# Mutations in a minibinder against a MoaF-like domain-containing protein

The target was a MoaF-like domain-containing protein.

Target sequence: MSKSFPYANRKFKLQMDNGLEVTNAYSGDGKTLNIEFLNGALKGTAMSVPFTWKAVTDKHFLISWQETDKSTVVHCDNFADKKSYAYYTMMDGSFFVMEGVIEEMA

Starting minibinder: NNKRLTFMAMKEFLILAKKEGKEIKGSLREFLKEVLDELLEDQLENISSEEDREYFRKNFNIFKEEMLEAAEEYEKEQ

Predicted structure:
């Protein structure tokens, strides 16, 4: 049976080990992710993309989406322990992994 | 570092699945493949362009193969 996304209507800041900072804001219906880049070459840009998710445990989530440049993103997020692993596969086949902190914004 | 980070994320996620009473049938690789295949198919339903679906499928499979390889490596170390 379909389950509701527990973090719908919530917004998180991610600070990754390569220095990247973004916010991930999940829509109230749990189907759309709004991403804003807080630094780097894309600073100040935003995108809104549909996402999917699977709960591996009550704390551990796989979350995936396609970015506007068609890159594939998968997150392994532990919201309770504030840990994020992000996997980016670029259109040229480049594959990047980063880890960071994920914290809810007020 | 990709394999190490993938291994650590996988270990954190999957070890805790057993605490919730999930029974992993077969190898860890087979369990993870099923989860990732479902995630992929669900996201493909969100993509209307066949070209974009093919990009996503190809790229997701690169990620999937890295995760499955890490699962096999984790099991060898146990």
């Amino acid at each position: 049976m379909s389950k509701s996304f527990p973090y719908a209507n919530r917004k998180f800041k991610l600070q990754m080990d390569n220095g990247l900072e973004v916010t991930n804001a999940y829509s109230g219906d749990g189907k759309t992710l709004n991403i804003e880049f807080l630094n780097g070459a894309l600073k100040g840009t935003a995108m809104s993309v549909p996402f999917t998710w699977k709960a591996v445990t009550d704390k551990h989530f796989l979350i995936s989406w396609q970015e506007t440049d068609k890159s594939t993103v998968v997150h392994c997020d532990n919201f309770a322990d504030k840990k994020s692993y992000a996997y980016y596969t670029m259109m040229d086949g480049s594959f990047f992994v980063m880890e960071g902190v994920i914290e809810e914004m007020a | 570092n990709n394999k190490r980070l993938t291994f650590m994320a996988m270990k954190e996620f999957l070890i805790l699945a057993k605490k919730e009473g999930k029974e992993i049938k077969g190898s860890l690789r087979e369990f993870l493949k099923e989860v990732l295949d479902e995630l992929l198919e669900d996201q493909l339903e969100n993509i209307s362009s066949e070209e974009d679906r093919e990009y996503f499928r190809k790229n997701f499979n690169i990620f999937k193969e890295e995760m499955l390889e890490a699962a096999e490596e984790y099991e060898k170390e146990q």

All structures and binding effects described here were predicted computationally, and none was measured in an experiment.

## Round 1: F60→T

F60→T, in the binder's helix 3, was predicted to be tolerated. The phenylalanine had rested on target T72 and V74, whereas threonine only grazed T72. New contacts from binder L39 and Q43 may have offset the loss. The starting design remained the running best.

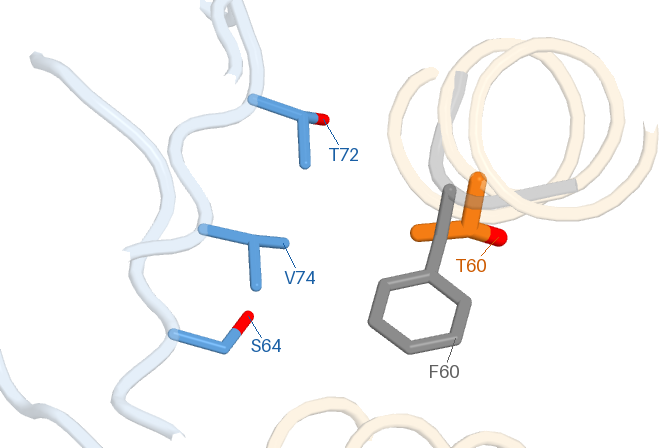
F60→T, with the old side chain in gray, the new one in orange and target S64, T72 and V74 in blue. In every panel, a dashed line is a polar contact in that particular model; only those that persist from model to model count as bonds in the text.

## Round 2: I47→Y

Predicted affinity held steady with I47→Y, in the loop after helix 2. Tyrosine still lay against target Q66 and added a hydrogen bond to its backbone, but binder N59 lost one to the target T89 backbone. The exchange apparently came out even, and I47 stayed.

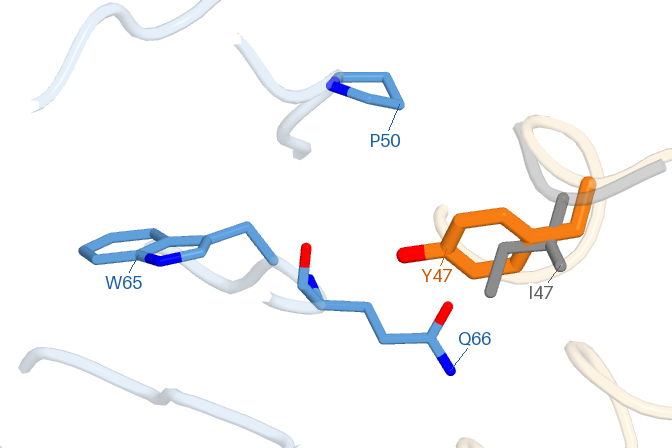
I47→Y beside target P50, W65 and Q66.

## Round 3: F13→I

In helix 1, F13→I was expected to enhance affinity and gave a new running best. Isoleucine kept the contacts with target V56 and H60 but no longer reached L62 or C76. Elsewhere, binder T6 gained packing and a hydrogen bond with target Y87, while binder F63 lost touch with target F95. The smaller side chain may have let the helix settle more comfortably.

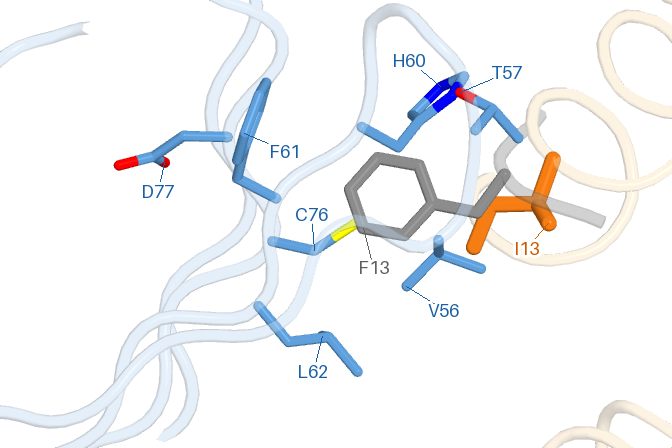
F13→I among target V56, H60, L62 and C76.

## Round 4: A17→I

A17→I, one turn further along helix 1, produced a better predicted binder and joined I13 in the running best. Alanine and isoleucine both merely brushed target T57, so the contacts did not explain the gain.

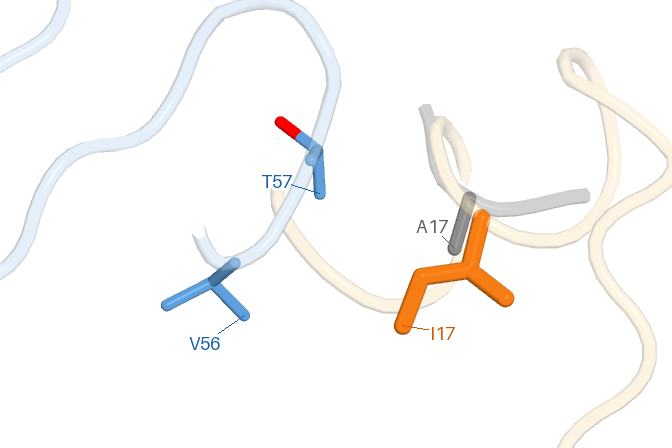
A17→I near target V56 and T57.

## Round 5: Q43→L

Predicted affinity decreased with Q43→L in helix 2, and the mutation was dropped. Glutamine had touched target T52 and hydrogen-bonded to the backbone of P50. Leucine spread across target F51, T52, S64 and W65, but its side chain could form no hydrogen bond. Broader packing seemed a poor substitute for a polar partner to that backbone.

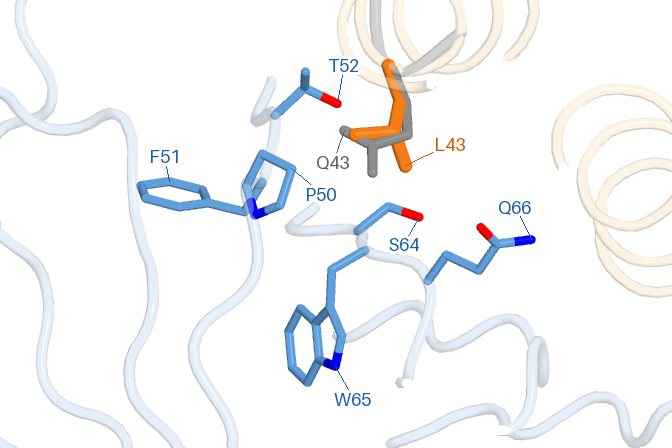
Q43→L with target P50, F51, T52, S64 and W65.

## Round 6: F56→Y

The helix 3 mutation F56→Y made little difference to predicted binding. The ring stayed against target Q66 and T72, and its new hydroxyl bonded to target S64, while binder D42 lost contact with target T52. The bond may only have repaid the cost of stripping water from the hydroxyl. The running best kept F56.

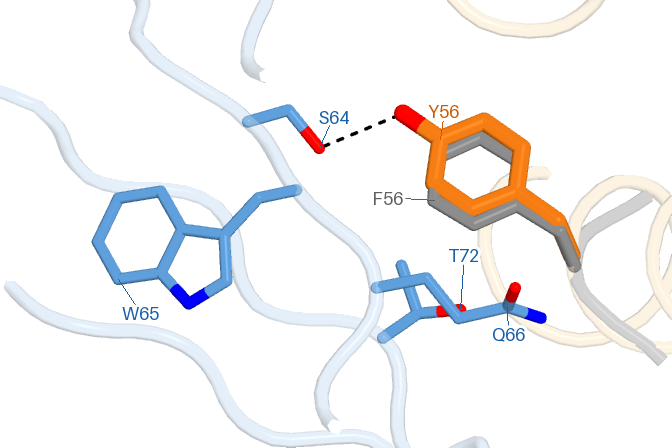
F56→Y next to target S64, Q66 and T72.

## Round 7: D52→T

D52→T, early in helix 3, was predicted to be damaging and was set aside. Aspartate had lain against target K70 in a salt bridge, with its own backbone hydrogen-bonded to target Q66. Neutral threonine made only glancing contact with either, suggesting that the charge pair helped hold this end of the helix in place.

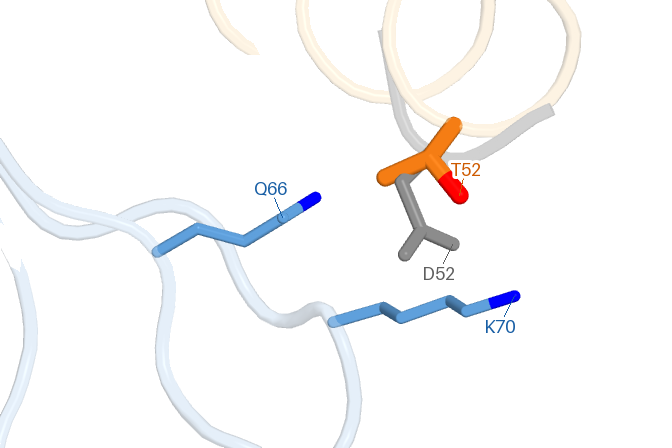
D52→T alongside target Q66 and K70.

## Round 8: N2→R

At the start of helix 1, N2→R made a poorer predicted binder, so N2 was retained. Asparagine had hydrogen-bonded to the backbone of target F95 and V97 and touched F96 between them. Arginine still contacted F95 and V97 but made neither bond. A short amide, able both to donate and to accept, probably matched this strand better than a long, charged side chain.

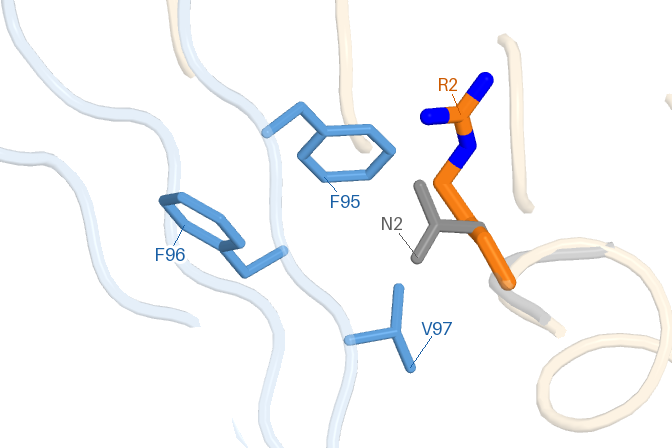
N2→R with target F95, F96 and V97.

## Round 9: E12→L

E12→L, midway along helix 1, was expected to reduce affinity and was not kept. Glutamate had leaned on target Y85 and hydrogen-bonded to it, whereas leucine touched target C76 instead. Binder N2 also lost its packing with target F95 and V97 and its bond to the V97 backbone, so the cost may have extended along the helix.

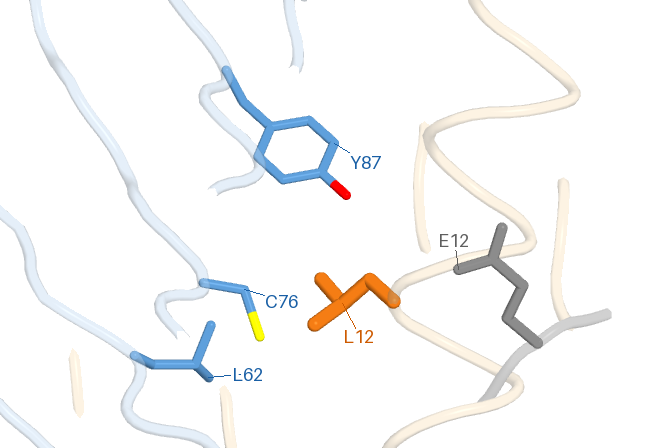
E12→L near target L62, C76 and Y87, with the old binder superimposed on the new pose.

## Round 10: E12→V

With E12→V at the same position, predicted affinity decreased, and glutamate stayed. Valine scarcely reached target Y85, and binder N2 lost its bonds to the target F95 and V97 backbone, although binder T6 and M10 gained packing. Both nonpolar replacements suggested that the bond to target Y85 helped position helix 1.

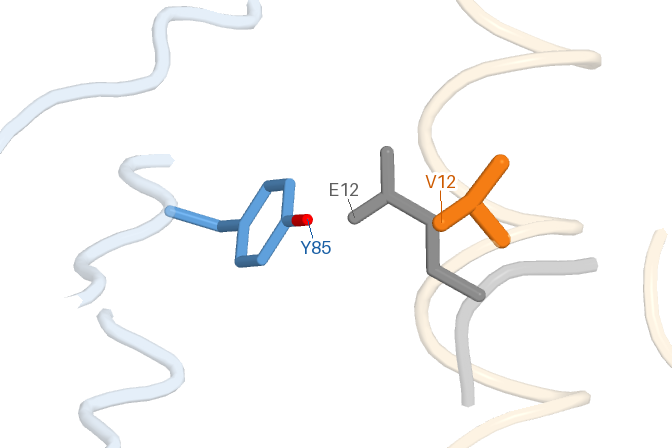
E12→V beside target Y85, with the old binder overlaid on the new pose.

## Round 11: F63→I

F63→I in helix 3 was predicted to be advantageous and was carried into the running best. Isoleucine preserved the ring's contacts with target V74, Y87 and F95 and added T72. On helix 2, binder L36 and L39 now met target L62, and binder Q43 bonded to the target T52 backbone. The more compact side chain plausibly let both helices fit more closely against the strands.

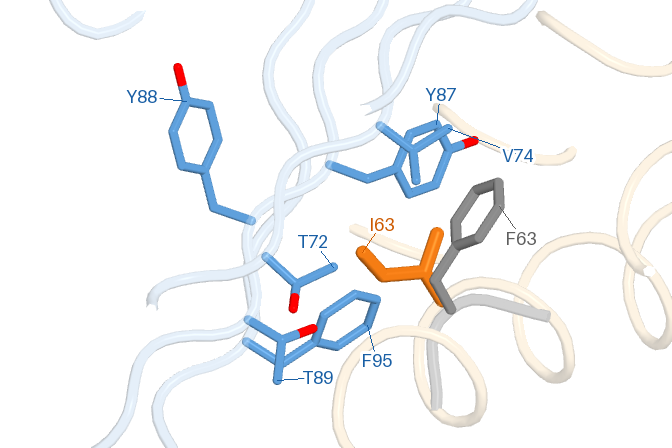
F63→I among target T72, V74, Y87 and F95.

## Round 12: L5→V

Shortening a helix 1 side chain with L5→V left predicted affinity about level. Valine kept target V97 and E99 and traded M98 for Y85. Binder N2 lost its hold on target F95 and F96 but kept the V97 backbone bond, which perhaps distinguished this round from those at positions 2 and 12. L5 stayed.

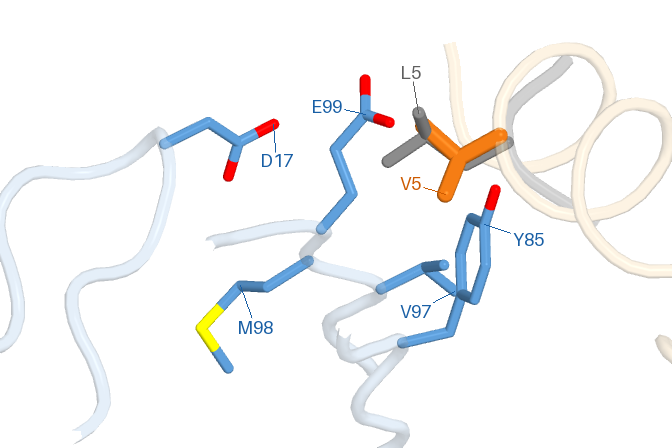
L5→V with target Y85, V97, M98 and E99.

## Round 13: N46→T

N46→T, at the end of helix 2, was predicted to be tolerated, leaving the running best unchanged. Either small polar residue could rest on target P50. Binder Q43 gained hydrogen bonds to target S64 and the W65 backbone, while binder I47 parted from target Q66, apparently to no net effect.

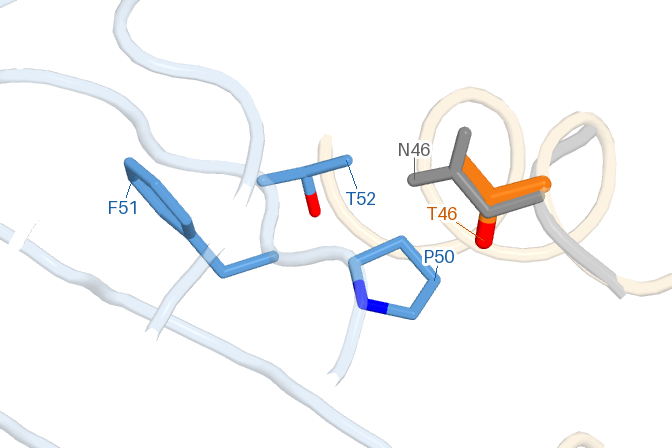
N46→T near target P50, F51 and T52.

## Round 14: F56→H

F56→H in helix 3 gave a comparable predicted binder and was not adopted. Histidine maintained the packing against target Q66 and T72 and added a hydrogen bond to T72. Together with the tyrosine variant, this suggested that a ring was enough here and polar additions brought little.

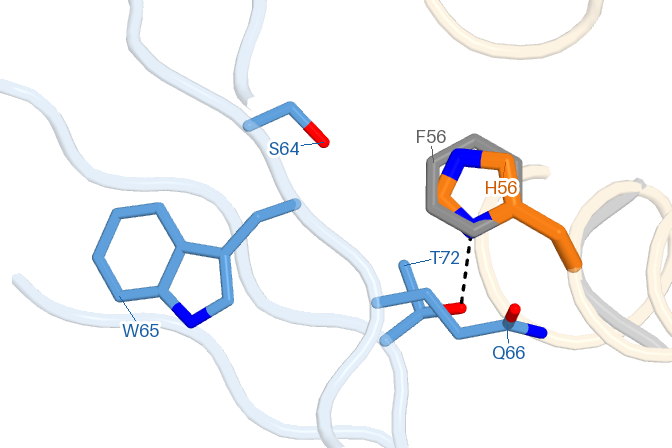
F56→H beside target S64, Q66 and T72.

## Round 15: L39→I

Little change in affinity was predicted for L39→I in helix 2, and leucine remained. Isoleucine kept target K54 and L62 but gave up packing with T52, W53 and S64. A hydrogen bond from its backbone to target T52, with new packing by binder E38 and M67, may have compensated.

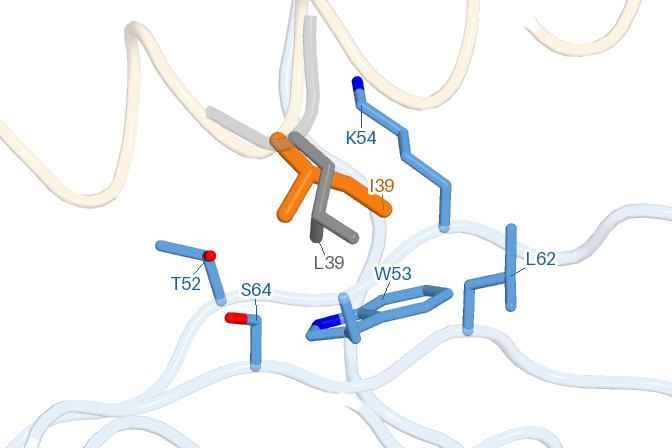
L39→I among target T52, W53, K54, L62 and S64.

## Round 16: L5→E

L5→E in helix 1 was expected to reduce affinity and was discarded. Glutamate still touched target V97 and E99 but lost M98, and it placed a negative charge close to target D17 and E99. Since valine had also lost M98 without penalty, repulsion was the likelier cause.

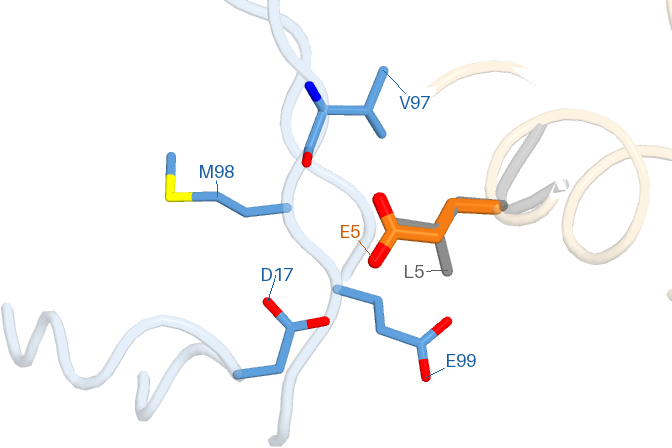
L5→E with target D17, V97, M98 and E99.

## The best design and what the target wants

The best design overall carried F13→I, A17→I and F63→I. It was a far better predicted binder than the start, with a confidently modelled interface.

Final sequence: NNKRLTFMAMKEILILIKKEGKEIKGSLREFLKEVLDELLEDQLENISSEEDREYFRKNFNIIKEEMLEAAEEYEKEQ

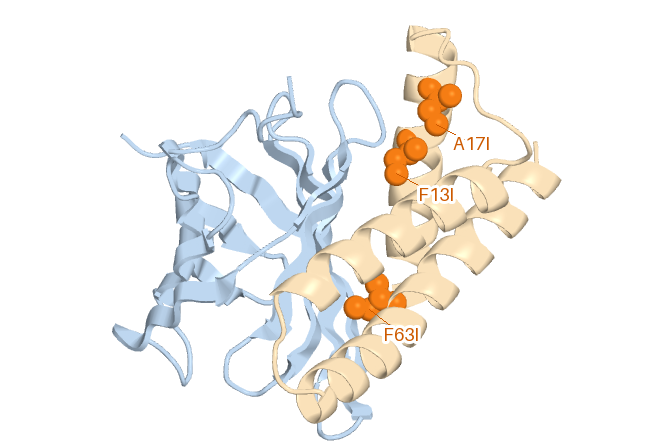
The final complex, with the target in pale blue, the binder in pale orange and the mutated side chains I13, I17 and I63 as orange spheres.

The predictions favored hydrophobic packing across the target's strands, with isoleucine preferred to phenylalanine at binder position 13, against target V56 and H60, and at position 63, against target T72, V74, Y87 and F95. Isoleucine was also preferred to alanine at position 17, for unclear reasons.

Around that packing, they favored specific polar partners on the binder: N2 for the target F95 and V97 backbone, E12 for target Y85, Q43 for the target P50 backbone and D52 for target K70. Binder positions 39, 46, 47, 56 and 60 accepted the alternatives tried, and position 5 suited leucine or valine. The predictions argued against an acid near target D17 and E99, and against giving up those polar partners, even for broader packing.